The target was a DUF306 domain-containing protein from Sphingobacteriaceae.

Target sequence: MKAFRIIILSLLFFSGCRAFNESADQPELADVQWQLLAMNQKPADLGNKAFIRFNDKDRKIAGKAACNSIFADYELTGNKLSFADIGSTKMYCEGLMDQENQIITNLEKTRRFEIKYGLLYLYGSDDLLLTFKKVNTDK

Starting nanobody (VHH), numbered sequentially along the chain: QVQLQESGGGLVQAGGSLRLSCKASGIILSRSTVTWYRQAPGKERELVALIFPNGNAYTVDSVKGRFTISRDNVQNTVYLEMNNLKPEDTAVYYCNAKNIRTRDDYWGQGTQVTVSS

Backbone model:
């Protein structure tokens, strides 16, 4: 006599849900190529012409801001992030200088960051300034 | 209480179409960056598409031209319209909503999409 059919009528209570798979890899900020996806909530469509990399040993970034290579110091505490001494090479690229200036200006305004599943968000005081995606450089 | 509810998944033949929905309560999706991710068995969760509060959208190259993300502000719902589906699109699809002011983020439970050849 082994008939135990338990009909579980479960009431689903949703009180503050967190995503399953939170334990998936959290990308680190440093030693990752971050390709620009959008600025000021507008997709940038710059491909590999706009990216940054963080070096956590010397607290510097290097990358490209549409036309020119860029570099800066950064300070990082918790989710707070700011850039200082932003410098660039001095080339002129017809059609790209406005986008370059916007990237640099948004880096100057950055105050916080967040990383979520291959996306890096840079925020100013209350606004989303830049969105990057992780470039799979693998290996 | 904040809740995101995905729906619209299922089994479909290759070349077919599905429309996923992410309906929210307790948050305003037009004030959030809403993102679709997917996770195939044995693979990492990956970005598919996103829509910013201002309505501009981005779709990754592997699905560009086949998938479209959109938002209905009256229904507080974000959609992922998936056309010309392929077996490699088989995955659990998750929506995420991230309020840009508070930076709180919320996840749905996911909806399975299975594309048979």
């Amino acid at each position: 006599m082994k008939a135990f059919r338990i009909i579980i009528l479960s009431l689903l209570f949703f009180s503050g849900c967190r995503a399953f798979n939170e334990s998936a890899d959290q990308p680190e900020l440093a030693d990752v190529q971050w390709q620009l996806l959008a600025m000021n909530q507008k997709p940038a469509d710059l491909g590999n012409k706009a990216f940054i990399r963080f070096n956590d040993k010397d607290r510097k970034i290097a990358g490209k801001a549409a036309c020119n290579s860029i570099f800066a110091d950064y300070e990082l505490t918790g989710n707070k992030l700011s850039f200082a001494d932003i410098g660039s090479t001095k080339m002129y690229c017809e059609g790209l200088m406005d986008q370059e200036n916007q990237i640099i200006t948004n880096l100057e305004k950055t105050r916080r960051f967040e990383i979520k599943y291959g996306l890096l968000y840079l925020y100013g005081s209350d606004d989303l300034l830049l969105t990057f995606k992780k470039v799979n450089t693998d290996k | 209480q904040v809740q995101l509810q995905e729906s619209g998944g299922g089994l479909v033949q290759a070349g077919g179409s599905l429309r996923l929905s992410c309906k929210a309560s307790g948050i305003i999706l037009s004030r959030s960056t809403v993102t679709w991710y997917r996770q195939a068995p044995g693979k990492e969760r990956e970005l598919v598409a996103l829509i910013f509060p201002n309505g501009n959208a981005y779709t990754v190259d592997s699905v560009k031209g086949r998938f479209t993300i959109s938002r209905d502000n009256v229904q507080n719902t974000v959609y992922l319209e998936m056309n010309n589906l392929k077996p490699e699109d088989t995955a659990v699809y998750y929506c995420n909503a991230k309020n840009i002011r508070t930076r709180d983020d919320y996840w749905g439970q996911g909806t399975q999409v299975t594309v048979s050849s």

Every structure and binding outcome described here was predicted by computation, and none was measured.

## Arg31Lys

The first candidate, with Arg31Lys in CDR1, was a better predicted binder than the starting design and became the running best. Neither arginine nor lysine made steady contact with the target. Elsewhere, the binder's Tyr58 settled against target Lys133, but the contacts did not reveal why this conservative change helped.

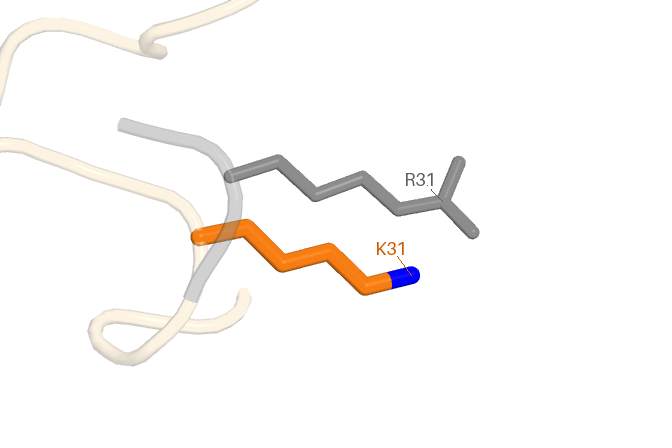
Arg31Lys, with no target residue near enough to draw; close-ups show old side chains in gray, new ones in orange and target residues in blue. These views use one predicted model apiece and draw its polar contacts as dashes; a bond that most other predictions lack is treated as absent in the text.

## Thr33Ile

Thr33Ile, also in CDR1, outperformed the running best in silico and was carried forward. Threonine had only grazed target Tyr121, whereas isoleucine rested against it. Trading a hydroxyl for a larger hydrocarbon group probably gave the tyrosine ring a more suitable partner.

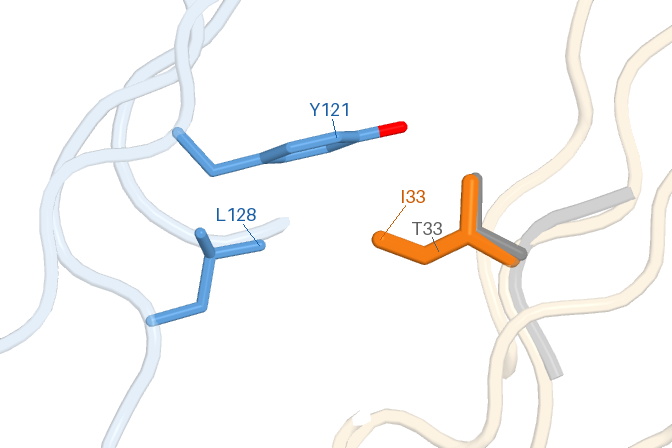
Thr33Ile beside target Tyr121 and Leu128.

## Phe52Met

Changing Phe52 of CDR2 to methionine was expected to reduce affinity sharply. The phenyl ring had lain against target Leu37, Ala38, Gln41 and Pro43, and without it the binder could not be placed reliably. Methionine is hydrophobic too, so the result suggested that the site also needed the breadth or rigidity of a ring.

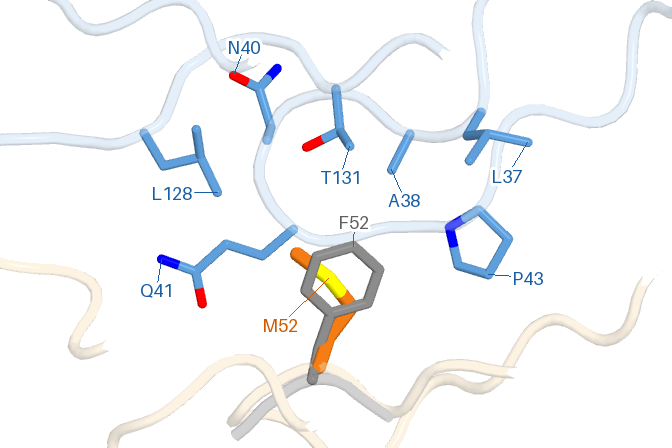
Phe52Met among target residues including Leu37, Ala38, Gln41 and Pro43.

## Ile33Tyr

The candidate carrying Ile33Tyr in CDR1 was a much poorer predicted binder. Tyrosine gave up isoleucine's contact with target Tyr121 and reached Gln41 and Leu128 instead. The binder's Phe52 and Pro53 lost touch with Gln41, and its Leu47 with Leu119, although Arg103 gained a hydrogen bond to the backbone of target Asp126. The ring was probably too bulky here, intruding where CDR2 had met the target.

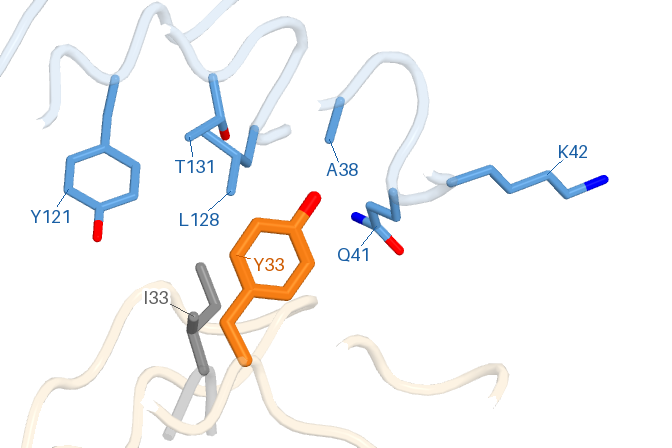
Ile33Tyr with target Gln41, Tyr121 and Leu128.

## Tyr58Ser

Tyr58Ser, in CDR2, underperformed badly in silico. Tyrosine had leaned on target Leu37 and Lys133 and hydrogen-bonded to the lysine, while serine merely brushed Leu37. The binder's Phe52 also came away from Leu37, and Asn54 lost its backbone hydrogen bond to target Gln41. Serine kept a hydroxyl, but apparently lacked the reach to use it and the surface to replace the ring.

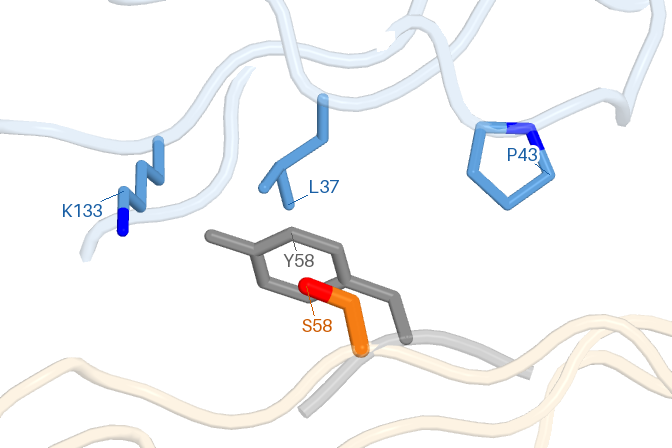
Tyr58Ser near target Leu37, Pro43 and Lys133.

## Phe52Ile, Ala57Pro and Asp105Leu

This candidate combined Phe52Ile and Ala57Pro in CDR2 with Asp105Leu in CDR3, and its predicted binding was far poorer. No dependable arrangement of the complex emerged. The changes removed the ring at 52, constrained the backbone where alanine had lightly touched target Pro43, and took away the charge that had paired with target Lys116. Their separate costs could not be distinguished.

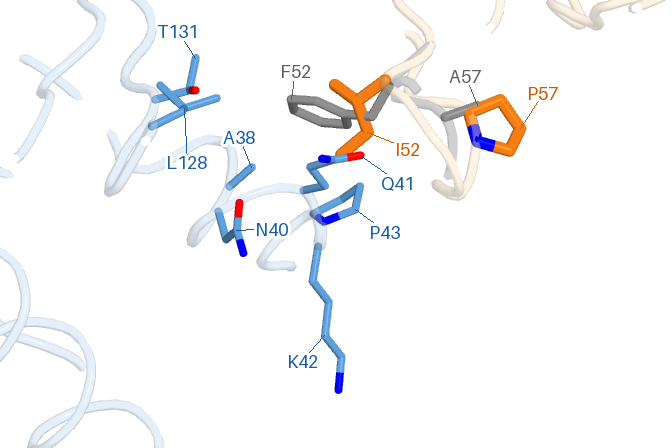
Phe52Ile and Ala57Pro laid onto the earlier design's pose, near target Ala38, Gln41 and Pro43.

## Phe52Gln

With Phe52Gln, expected affinity fell steeply. The binder's position on the target became uncertain, leaving no new contacts to interpret. A flexible, polar amide was presumably a poor substitute for a flat ring against the nonpolar surfaces of target Leu37, Ala38 and Pro43.

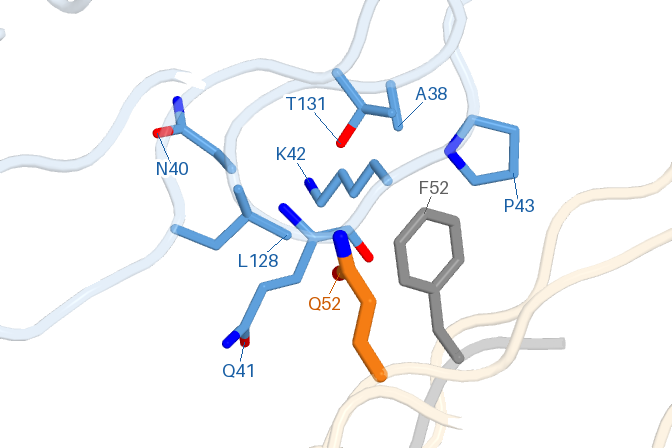
Phe52Gln beside target Ala38, Gln41 and Pro43.

## Asn56Lys, Tyr58Glu and Arg103Gly

Asn56Lys and Tyr58Glu in CDR2, together with Arg103Gly in CDR3, gave a much poorer predicted binder. Lys56 stayed against target Pro43 and formed a salt bridge with Asp45, but lacked asparagine's hydrogen bond to the Gln41 backbone. Glu58 still met target Leu37 but did not engage Lys133, despite its complementary charge. Gly103 shed an unfavorable proximity to target Arg112 along with most of the contact with Tyr123.

The binder's Asn54 gained contact with Pro43, but it, Phe52 and Pro53 all lost interactions with Gln41. That loosening may have outweighed the new salt bridge, though no single change could be blamed.

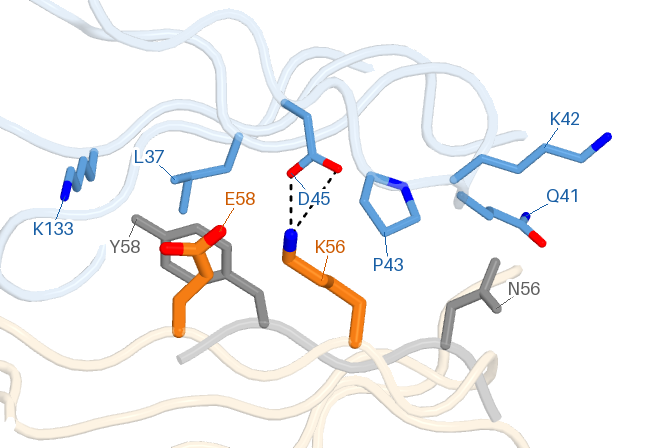
Asn56Lys and Tyr58Glu with target Leu37, Gln41, Pro43, Asp45 and Lys133.

## Phe52Val

Phe52Val fell far short of the running best in silico. The model gave no trustworthy placement for the binder. Valine is nonpolar but short and branched, and it probably could not span the surface from target Leu37 to Pro43 as the ring had.

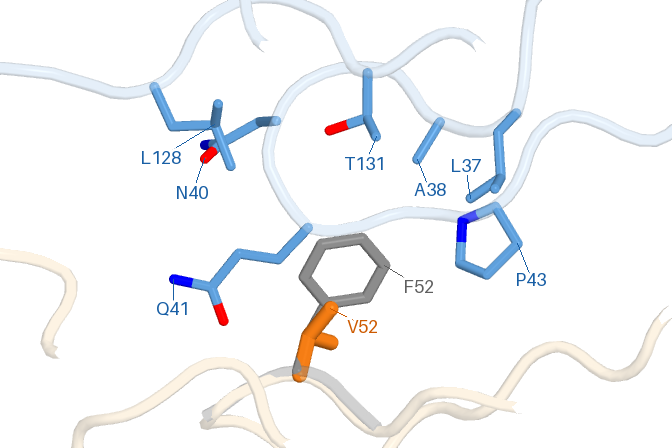
Phe52Val laid onto the earlier design's pose, among target Leu37, Ala38, Gln41 and Pro43.

## Phe52Glu

A large loss of affinity was predicted for Phe52Glu. Again, the geometry of the complex was unresolved. Placing a carboxylate against a largely nonpolar patch would cost it favorable hydration, but the neutral replacements had also fared badly, so the missing ring was the likelier common cause.

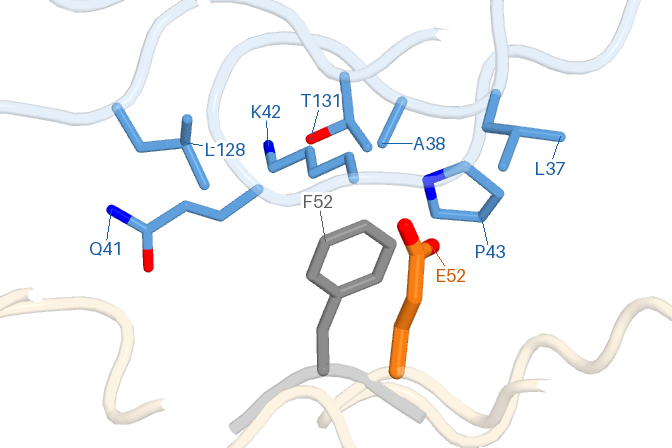
Phe52Glu near target Leu37, Ala38, Gln41 and Pro43.

## Leu50Val

Leu50Val, in CDR2, made the nanobody a far poorer predicted binder. Leucine had nestled against target Leu37 and Leu119, whereas valine only skimmed Leu119. The binder's Phe52 picked up a contact with target Thr131. Valine is one carbon shorter and branches nearer the backbone, so it probably left this hydrophobic space underfilled.

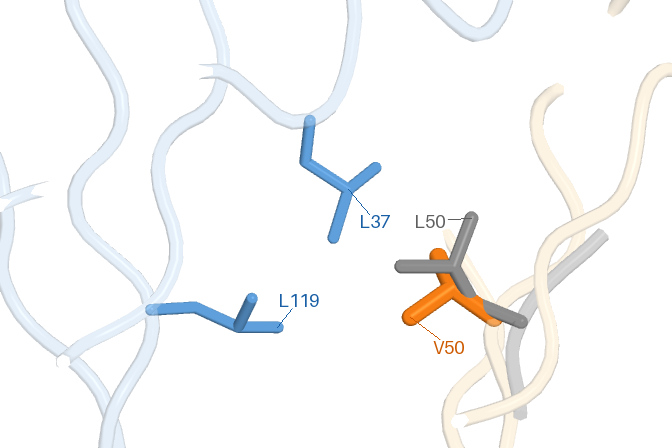
Leu50Val with target Leu37 and Leu119.

## Phe52Ile, Pro53Arg and Asn56Arg

The CDR2 changes Phe52Ile, Pro53Arg and Asn56Arg together underperformed by a wide margin in silico. The binder shifted on the target, and Ile52 retained only Ala38 among the ring's partners. Arg53 hydrogen-bonded to the backbone of target Gln41, which proline had rested against, and touched Pro43. Arg56 exchanged asparagine's contacts with those residues for a salt bridge to Asp45.

Meanwhile, the binder's Asn54 lost its hydrogen bonds to Gln41, and Ile33 moved from target Tyr121 to Leu128 and Thr131. The new polar contacts apparently could not replace the original fit, although the changes' individual roles remained unclear.

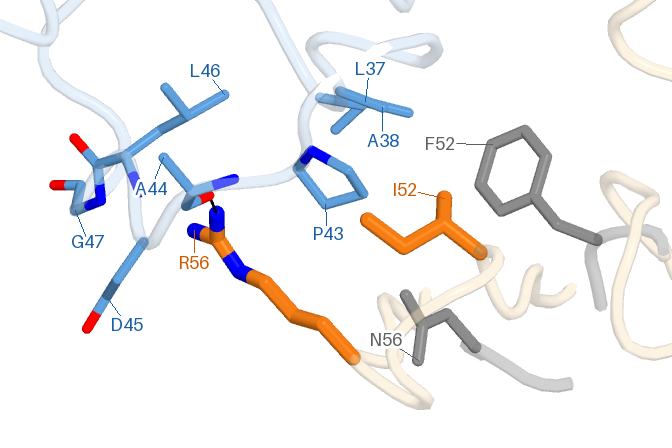
Phe52Ile and Asn56Arg near target Leu37, Ala38, Pro43 and Asp45.

## Asn54Leu

Asn54Leu, in CDR2, was expected to reduce affinity greatly. Asparagine had lain against target Gln41, hydrogen-bonding to it through its own backbone and also to the glutamine's backbone. Leucine, similar in size but without an amide, met Lys42 instead. The binder's Phe52 and Pro53 also lost Gln41, and Leu50 lost Leu37, suggesting that Asn54 had helped hold the whole loop in place.

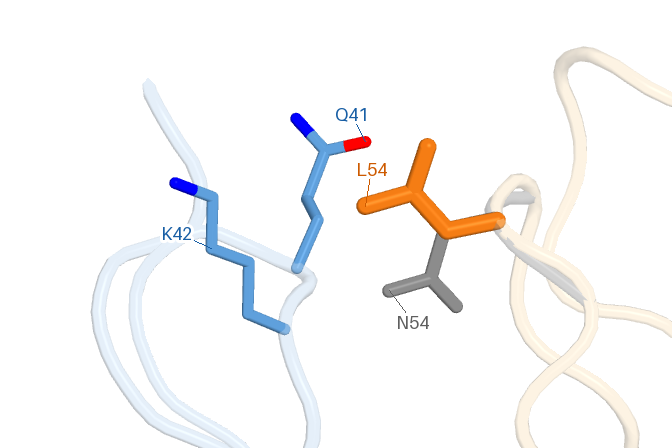
Asn54Leu beside target Gln41 and Lys42, with the old binder laid onto the new pose.

## Ser32Tyr, Ile33Leu and Arg103Gly

Combining Ser32Tyr and Ile33Leu in CDR1 with Arg103Gly in CDR3 produced a better predicted binder, which became the running best. Neither residue at 32 touched the target consistently, and Leu33 only brushed Tyr121 and Leu128, a lighter contact than isoleucine's with Tyr121. Glycine barely reached target Glu114 and Tyr123, but removed the positive charge that had sat near Arg112.

Elsewhere, the binder's framework Tyr37 gained contact with target Leu119 and a hydrogen bond to Tyr121. Tyr58 gained Pro43 while easing away from Lys133, and Phe52 lost Leu37. Relief of charge repulsion and a small resettling of the interface were plausible explanations, but none of these changes was tested alone, and Arg103Gly had also appeared in a much poorer candidate.

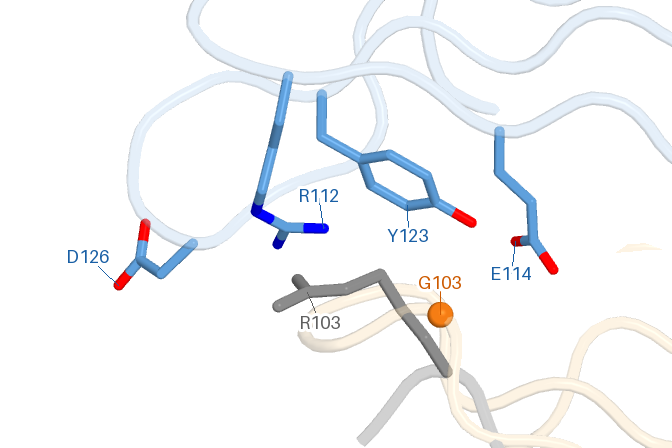
Arg103Gly with target Arg112, Glu114, Tyr123 and Asp126.

## Leu50Met

Leu50Met left predicted affinity essentially unchanged, so the running best kept its leucine. In place of leucine's firm contact with target Leu37, methionine made light contacts with Leu37, Leu119 and Tyr121. Unlike valine, it was probably long enough to occupy the space.

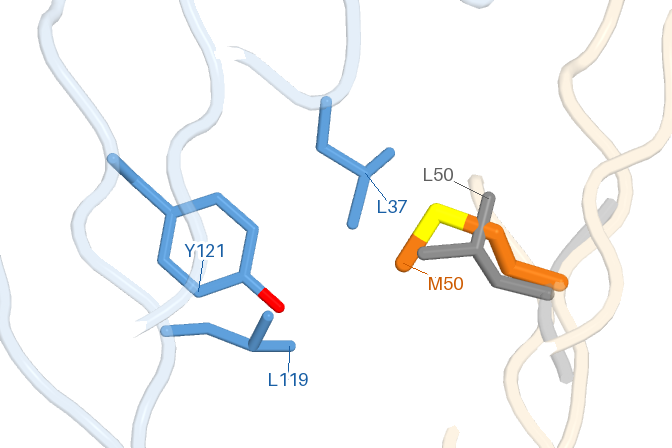
Leu50Met among target Leu37, Leu119 and Tyr121.

## Asp105Arg

Reversing a CDR3 charge with Asp105Arg gave a much poorer predicted binder. Aspartate had formed a salt bridge with target Lys116 while lying near the like-charged Glu114. Arginine inverted this arrangement, pairing with Glu114 and pressing against Lys116. The binder also lost hydrogen bonds from Tyr37 to target Tyr121 and from the Ile100 backbone to that of Leu128, as well as Arg101's contact with Asp126. Because the binder's Lys98 already paired with Glu114, a long, positive side chain may have crowded the site and unsettled CDR3.

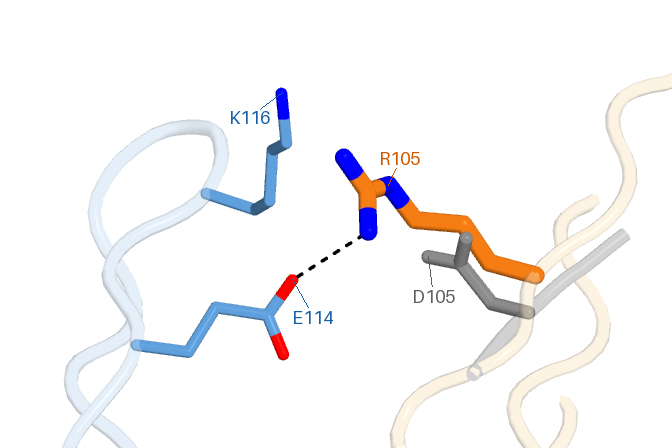
Asp105Arg with target Glu114 and Lys116.

## What the predictions favored

The best design carried Arg31Lys, Ser32Tyr, Thr33Leu and Arg103Gly. It far outperformed the starting nanobody in silico, and its interface was modelled with confidence.

Final sequence: QVQLQESGGGLVQAGGSLRLSCKASGIILSKYLVTWYRQAPGKERELVALIFPNGNAYTVDSVKGRFTISRDNVQNTVYLEMNNLKPEDTAVYYCNAKNIRTGDDYWGQGTQVTVSS

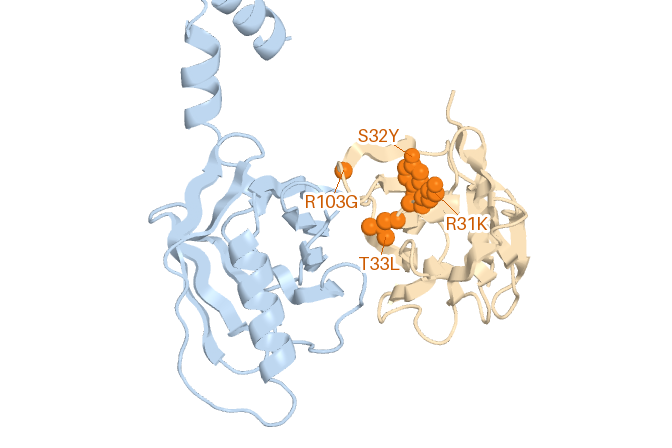
The whole final complex, with the target in pale blue, the binder in pale orange and side chains that differ from the start as orange spheres.

The predictions favored preserving the fit of CDR2 against target Leu37, Ala38, Gln41 and Pro43. On the binder, this meant phenylalanine at 52, a hydrophobic side chain with the reach of leucine or methionine at 50, and tyrosine at 58 to hydrogen-bond with target Lys133. Asn54 anchored the loop at Gln41, supported by Pro53 and Asn56, which were changed only in combinations.

In CDR1, the models preferred a medium-sized aliphatic residue at 33, near target Tyr121. In CDR3, they favored Asp105 opposite target Lys116 and accommodated glycine at 103, near Arg112. Other contacts were present but untested: binder Lys98 and Arg101 paired with target Glu114 and Asp126, Ile100 met Leu128, and framework Tyr37, Arg45, Leu47 and Trp107 together covered target Tyr117 and Leu119.

The changes to avoid, by these predictions, were replacing the ring at 52 or 58 with a nonaromatic side chain, shortening 50, placing a bulky aromatic at 33, making 54 hydrophobic and reversing the charge at 105. No candidate that gained a salt bridge while losing established hydrogen bonds was a better predicted binder.